Side-chain replacements in a nanobody designed against a Rhodomicrobium hydrolase

Our target was a hydrolase from Rhodomicrobium, possibly one domain of a larger protein: MPSNEASEPLAIPAALSAVRYVARSIPGCAGSIALHGANCQRFAYAVIRHYGCEIADFRSSELWADEVFTQHVNEIEPLDLLFFNRESETYGAHVGVYMGAGLVAHLAKHVGTPTLWTLADFAARPEYANLIGAKRPIRRAAQPSKTVGSV

The starting binder was a nanobody of 122 residues: EVQLQASGGGFVQPGGSLRLSCAASGATFSTNVIGWFRQAPGKEREFVSAIIWNRNDFHYYADSVKGRFTISRDNSKNTVYLQMNSLRAEDTATYYCAWLTGGAGIDKVAYWGQGTQVTVSS

Computed backbone of the complex, before any changes:
């Protein structure tokens, strides 16, 4: 897609690029997802945490209801969490991360490893055809406003 | 089978506003991502904005138009709009609406509408 320079997408972090889909590895499970795999939500949270966002280990319906770490938005921006389902039900929704330029990072069972899909790719599949919502992380992990030592 | 009809272009002074319309018709809405693109003379066609057209409307914008342009749709008219405010000379271009389809992680245009000219000049 031609762009006006400011629309290069974020990349899936290299440390997360080989994570395997494991359905029972949900948010809050112990251990590294690099070693144990992840479901879609756990992977999505690892991506946004890599980019400096703070989020609790919500399941999809808890994330939907959350107003502490995230807010509902309709103007999609990088690092927004996107919910997909066949219908409008938030329980069991597939969660991905908008990376910019129309691209969504996600980890799905039938793919097995992380990938970038376009929003049109999701719309073309019945199980993902309904984009239910977008949740924007509103808390950042603490970053010094200046580096200690100013070096 | 899918047809896109863009309209609403015209001449406007800097700082002015225009609203473009894209009427969509066709048999199947298997992919509900409609976008606006623009092309200035001698330049490549560039992305402006897109709306994801399903039960809820979601949208995104090129950085150059954020805060000035608003994409929306009217369910009853099967029409997508681009409200362009605070227009600048660099917004001068032919504007095209397009139906996007997916494929291997790359957006592709399945159907282009005819262009509508927007000219911003003092």
């Amino acid at each position: 897609m031609p762009s006006n320079e400011a629309s290069e997408p974020l990349a899936i972090p290299a440390a997360l690029s080989a994570v395997r889909y494991v359905a029972r590895s949900i948010p809050g499970c112990a251990g590294s997802i690099a070693l144990h795999g992840a479901n879609c939500q756990r992977f999505a949270y690892a991506v946004i945490r890599h980019y400096g966002c703070e989020i609790a280990d919500f399941r999809s319906s808890e994330l939907w209801a959350d107003e502490v770490f995230t807010q509902h938005v309709n103007e999609i921006e990088p690092l927004d969490l996107l919910f997909f389902n066949r219908e409008s039900e938030t329980y069991g929704a597939h969660v991905g991360v908008y990376m910019g330029a129309g691209l969504v990072a996600h980890l799905a069972k039938h793919v097995g490893t992380p990938t970038l899909w376009t929003l049109a790719d999701f719309a073309a599949r019945p199980e993902y055809a309904n984009l239910i919502g977008a949740k924007r992380p509103i808390r950042r992990a603490a970053q010094p406003s200046k580096t200690v030592g100013s070096v | 089978e899918v047809q896109l009809q863009a309209s609403g272009g015209g001449f406007v002074q800097p700082g002015g506003s225009l609203r473009l319309s894209c009427a969509a018709s066709g048999a199947t809405f298997s992919t509900n991502v409609i976008g606006w693109f623009r092309q200035a003379p001698g330049k490549e066609r560039e992305f402006v904005s897109a709306i994801i057209w399903n039960r809820n409307d979601f949208h995104y914008y090129a950085d150059s138009v954020k805060g000035r342009f608003t994409i929306s749709r009217d369910n009853s008219k099967n029409t997508v709009y681009l409200q362009m405010n605070s227009l600048r000379a660099e917004d001068t271009a032919t504007y095209y609406c397009a139906w996007l389809t997916g494929g291997a992680g790359i957006d592709k245009v399945a159907y282009w509408g005819q262009g509508t000219q927007v000219t911003v000049s003092s």

Let's begin with the site, numbering each chain sequentially rather than by an antibody scheme. The target offered a loop around N74 to E77, a strand running from N130 to A134, and a helix carrying L119, A120, D121 and A123. The nanobody's CDR2 lay against the loop and strand, its H59 making backbone hydrogen bonds with target N74 and I76, while CDR1 and CDR3 reached the helix. None of these binders was made or assayed, so every structure and outcome is a prediction. Each mutant was built on, and compared with, the best design up to that point, which I'll call the baseline.

The first mutant, F58A, ranked far worse than the start. This CDR2 phenylalanine had rested against target N74 and I76 and the stretch from L131 to A134, bridging loop and strand. With alanine, the nanobody could no longer be placed reliably, presumably because a methyl group covered so little of that surface.

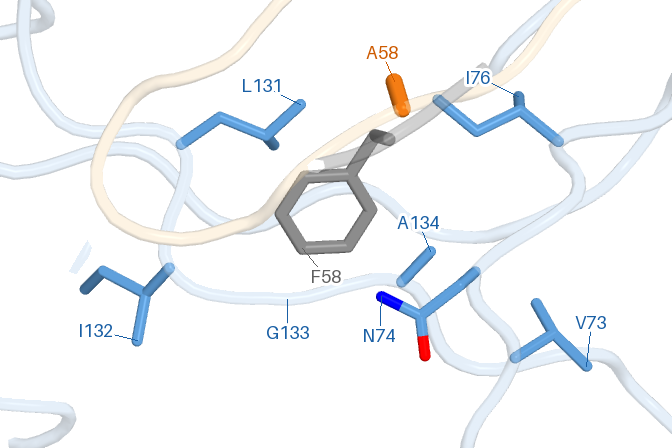
F58A laid onto the earlier design's pose near target N74, I76 and L131 to A134, with the old side chain gray, the new one orange and target residues blue. Throughout, dashed lines are the polar contacts of just the one model drawn; some don't hold up in repeat predictions, and the text doesn't count them.

T31I+F58N also scored far below the baseline. Binder T31, in CDR1, had only grazed target A123, whereas F58 had its broad footprint, and the mutant had no dependable pose. I would suspect the exchange of a hydrophobic ring for a small polar amide, although the pair did not separate the two effects.

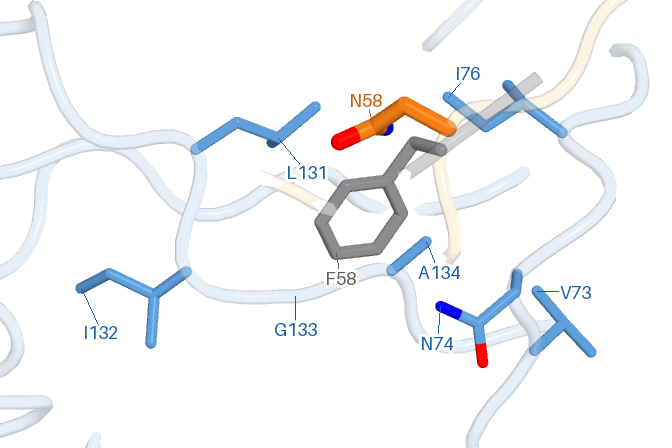
F58N laid onto the earlier design's pose, near target N74, I76 and L131 to A134.

V33A, in CDR1, underperformed in silico by a wide margin. The valine had leaned on A120 of the target helix, and trimming two methyl groups left the binding mode uncertain. Even this small hydrophobic contact seemed to matter.

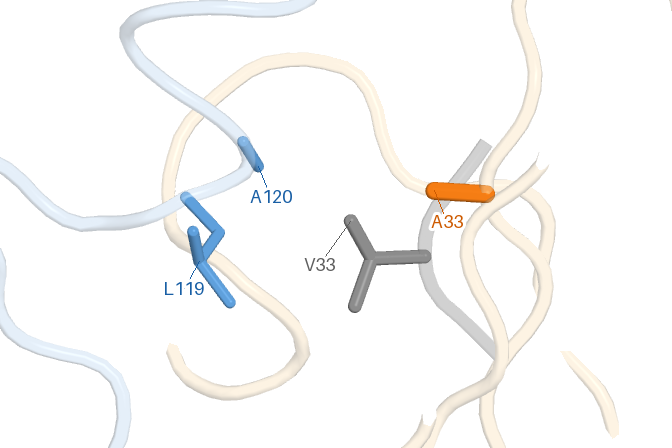
V33A beside target L119 and A120.

V33I ranked better and became the baseline. Isoleucine kept the contact with target A120 and reached L119 as well, while binder T31 settled against target A123. Alanine, valine and isoleucine thus ranked in order of size, which suggested a hydrophobic space on the helix that valine had only partly filled.

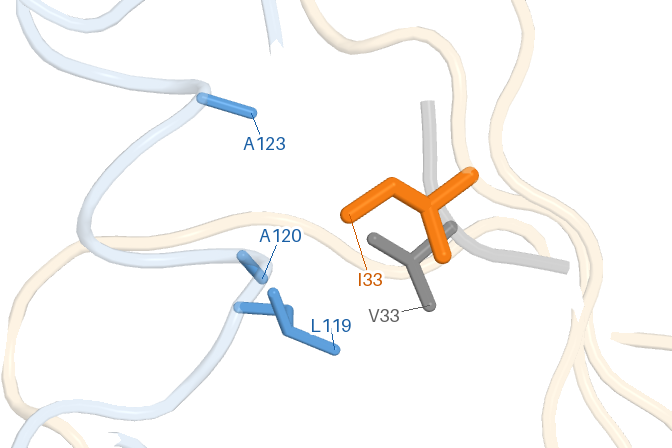
V33I beside target L119, A120 and A123.

N54S+D107L outperformed that design in silico, and both replacements were carried forward. In CDR2, the asparagine had hydrogen-bonded to the backbone of target L131, and the shorter serine bonded to target N130 instead. In CDR3, the aspartate had made no lasting contact, while leucine brushed target N4 and T118. Either the rearranged hydrogen bond or the removal of a negative charge could have helped.

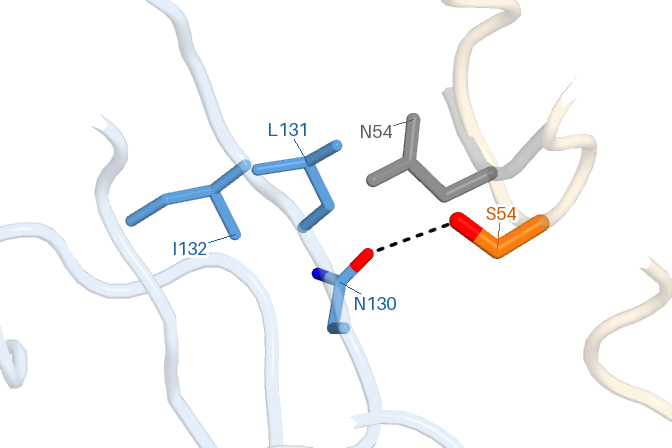
N54S with target N130, L131 and I132.

Next came G105N, which was inferior by the score. The backbone of this CDR3 glycine had been hydrogen-bonded to target D121, but asparagine found no stable partner. The bonds from binder A104 to target D121 and from binder R55 to target S88 disappeared too, so the replacement probably disturbed how the loop sat.

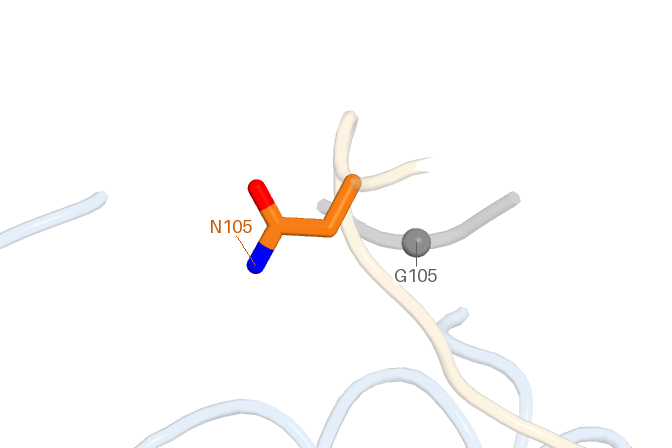
G105N, with the old binder laid onto the new pose and no target residue near enough to draw.

T31L scored below the baseline. Leucine preserved threonine's contact with target A123 and added one with A129. Notice that touching more of the target brought no benefit here; the contacts did not explain the result.

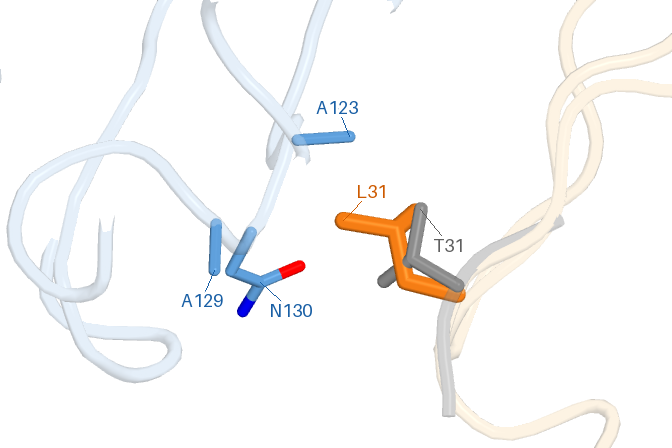
T31L near target A123, A129 and N130.

With T31Y+I106Q, the ranking was essentially unchanged, and the baseline stayed. Tyrosine lay against target A129 in place of A123, while binder position 106 skimmed target T118 as either isoleucine or glutamine. That looked like an even trade, though opposing effects might have cancelled.

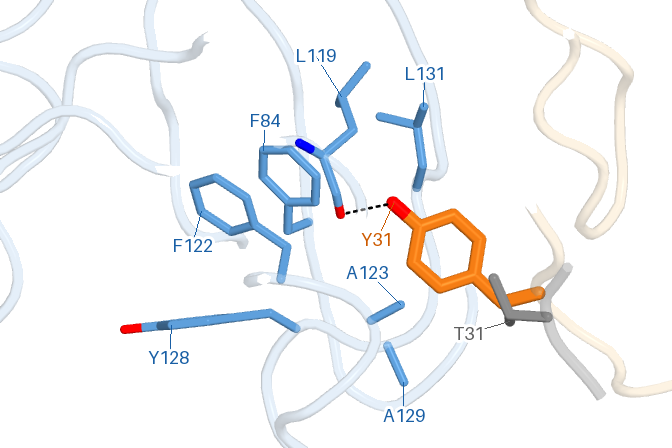
T31Y among target residues including F122, A123, Y128 and A129.

I33V+G103S ranked far worse. Returning to valine gave up target L119 and left only A120, whereas serine retained the glycine's backbone hydrogen bond to target D121. The lost packing agreed with our earlier comparison of valine and isoleucine, but serine may have carried a cost of its own.

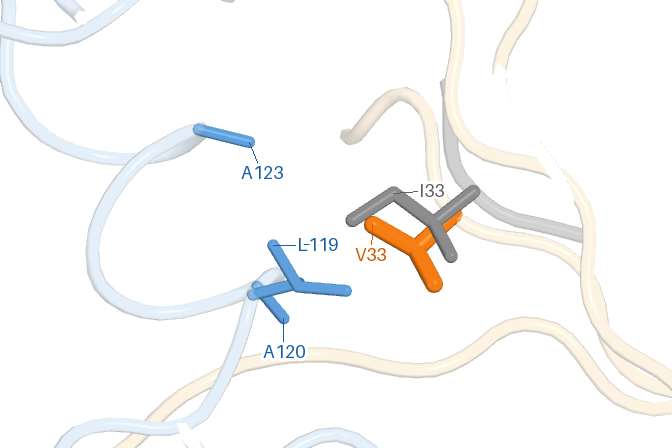
I33V with target L119, A120 and A123.

The pair T31W+G105S fell far below the baseline. Threonine had been touching target A123 and glycine bonding to target D121, and afterwards there was no trustworthy pose to inspect. The bulky indole, the new side chain in CDR3, or both could have been responsible.

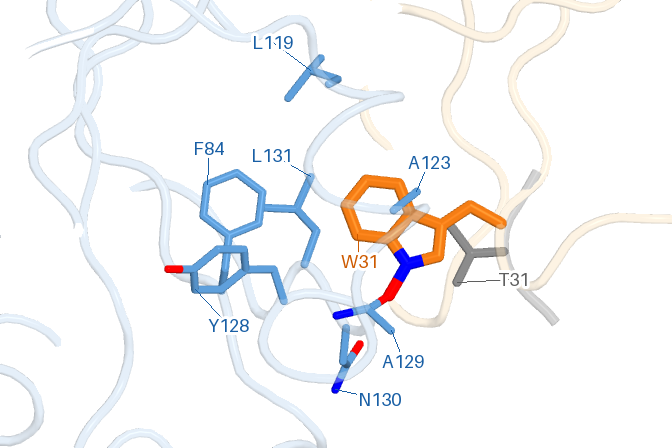
T31W among target residues including A123, Y128, A129 and L131.

Back in CDR2, F58M underperformed in silico. Methionine kept most of the ring's partners but lost target I132. Nearby, hydrogen bonds from binder S54 to target N130 and binder D57 to target N74 vanished, while binder N56 and H59 gained bonds to the backbones of target I132 and N74, respectively. A long hydrophobic chain apparently held the pose as alanine could not, yet fitted less well than a flat, rigid ring.

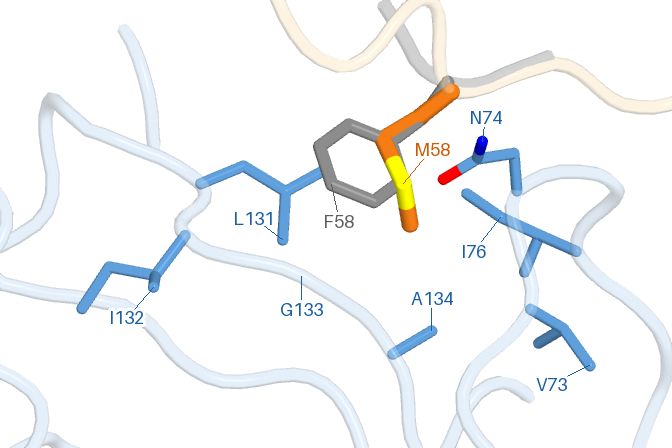
F58M near target N74, I76 and L131 to A134.

G105A was far inferior by the score. Where glycine had offered its backbone to target D121, one added methyl group left the complex without a reliable arrangement. Since the larger asparagine had done less harm, bulk alone was a poor explanation. More likely, the loop relied on a backbone shape that glycine adopts most easily.

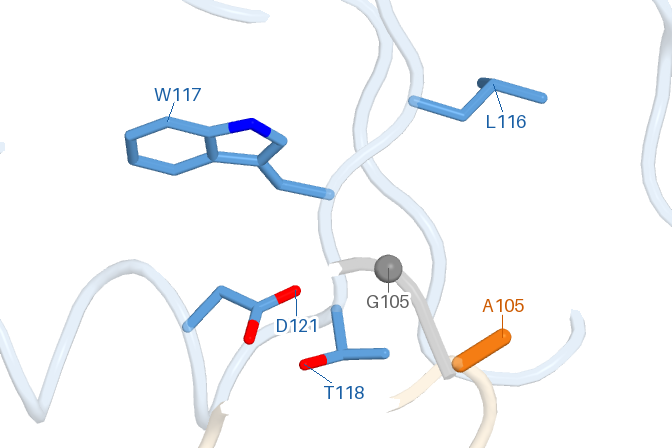
G105A near target L116, W117, T118 and D121.

One residue earlier, A104G scored above the baseline and took its place. The backbone hydrogen bond to target D121 persisted, and binder I33 gained a contact with target A123. With glycines now at positions 103 to 105, CDR3 may have had the freedom to let the nanobody sit more snugly on the helix.

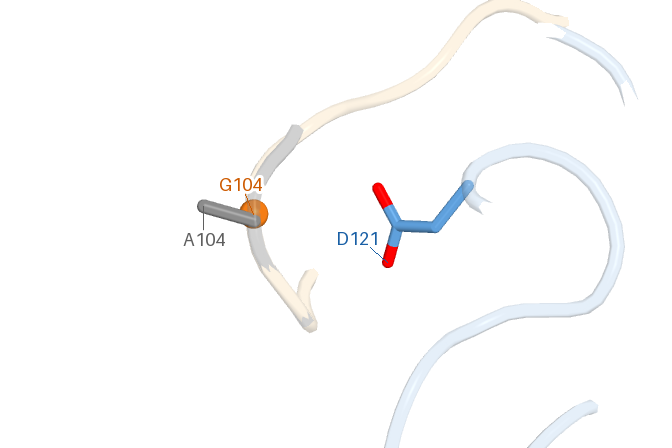
A104G beside target D121.

I33V+L107D, which restored two starting residues, ranked far worse. Valine held on to target A120 but lost L119 and A123, and binder T31 came away from target A123 and A124. Aspartate did lie more firmly on target T118 than leucine had, and binder D63 picked up target S7. Those gains apparently could not offset the thinner packing along the helix, though neither replacement was isolated here.

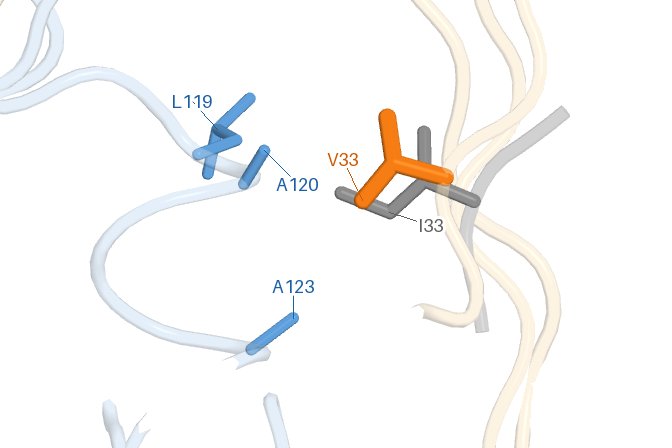
I33V shown against target L119, A120 and A123.

G103F underperformed heavily in silico. Glycine had bonded to target D121 through its backbone, and with phenylalanine no convincing pose emerged. A large ring plausibly crowded the loop or changed its shape, considering that the smaller serine had at least preserved the bond.

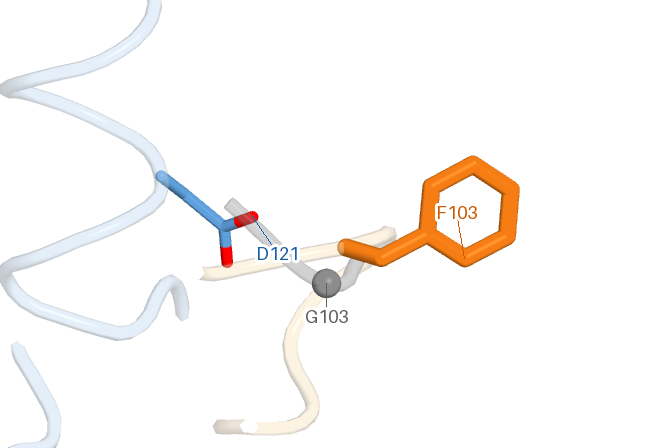
G103F beside target D121.

I52W+G103R likewise scored far below the baseline. Binder I52 had nestled against target L119 and L131, and G103 had bonded to target D121, but this mutant could not be positioned with any certainty. You might expect arginine to suit an aspartate, yet any attraction failed to rescue a design with two much larger side chains.

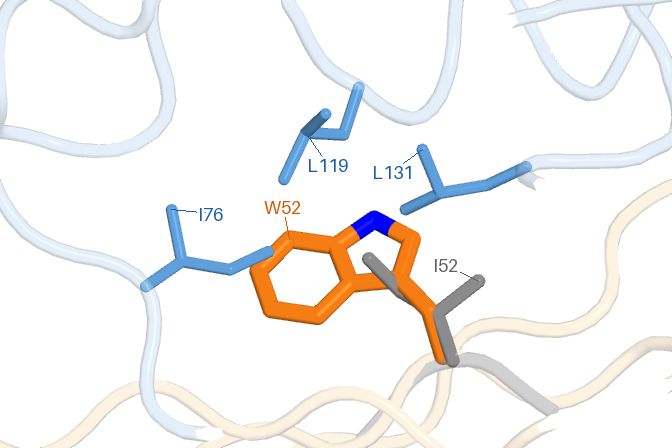
I52W with target I76, L119 and L131.

L107R ranked worse. Leucine had lightly touched target T118, while arginine made no consistent contact. Binder T31 also lost target A123 and A124, and binder I33 lost A123, which suggested that a long, charged side chain in CDR3 could shift CDR1 on the helix.

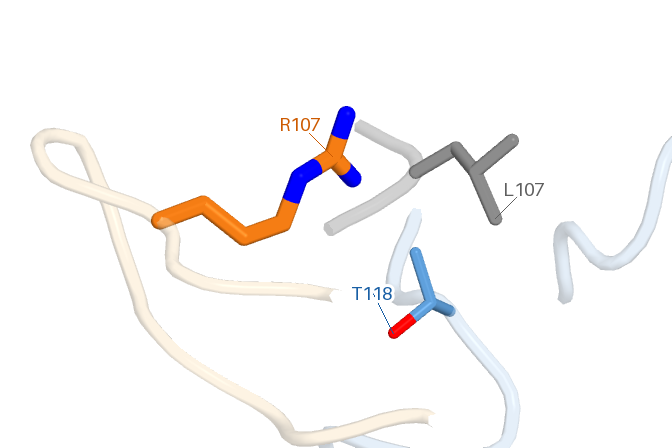
L107R near target T118, with the old binder laid onto the new pose.

R55G, in CDR2, was superior by the score and was kept. Arginine had both touched and hydrogen-bonded to target S88, and glycine gave that up without finding a partner. Its neighbour S54, however, now packed against target L131. Perhaps a closer fit to the strand was worth more than a contact made by a long, flexible side chain.

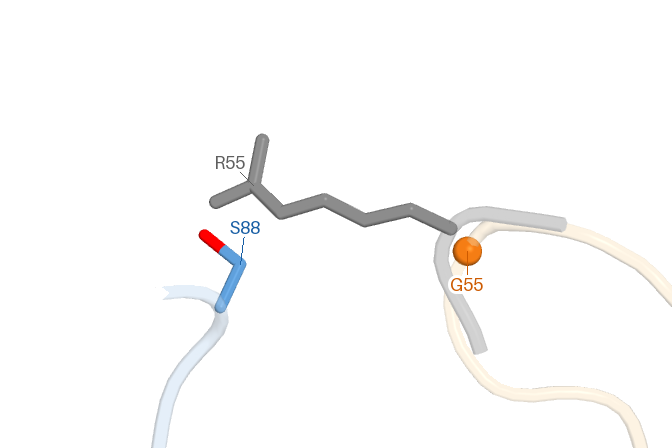
R55G near target S88.

That made V33I+N54S+R55G+A104G+D107L the best design overall, ranking far better than the start, with a confidently predicted interface.

Its sequence was: EVQLQASGGGFVQPGGSLRLSCAASGATFSTNIIGWFRQAPGKEREFVSAIIWSGNDFHYYADSVKGRFTISRDNSKNTVYLQMNSLRAEDTATYYCAWLTGGGGILKVAYWGQGTQVTVSS

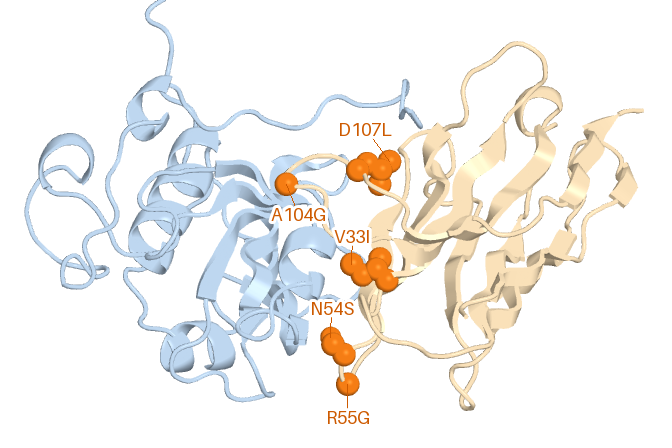
The whole final complex, with the target pale blue, the binder pale orange and side chains that differ from the start as orange spheres.

So what did this target want from a binder? The predictions favored hydrophobic packing in two places: phenylalanine at binder position 58, spanning target I76 and the L131 strand, and isoleucine at 33, covering target L119, A120 and A123. Binder I52 and Y60 also met target L119, although neither was varied alone, and nothing tried at 31 improved on threonine. At the edge, the framework and binder L107 met the target's N-terminal segment.

The polar contacts came largely from the binder's backbone, with D57 and H59 bonding along the target's N74 loop and positions 103 to 105 bonding to target D121. The predictions favored glycine throughout that CDR3 stretch and at binder position 55, along with serine at 54 and leucine at 107, which arrived as a pair. They argued against shrinking 33, giving up the ring at 58, placing a bulky residue at 103, adding a side chain at 105, or putting arginine at 107.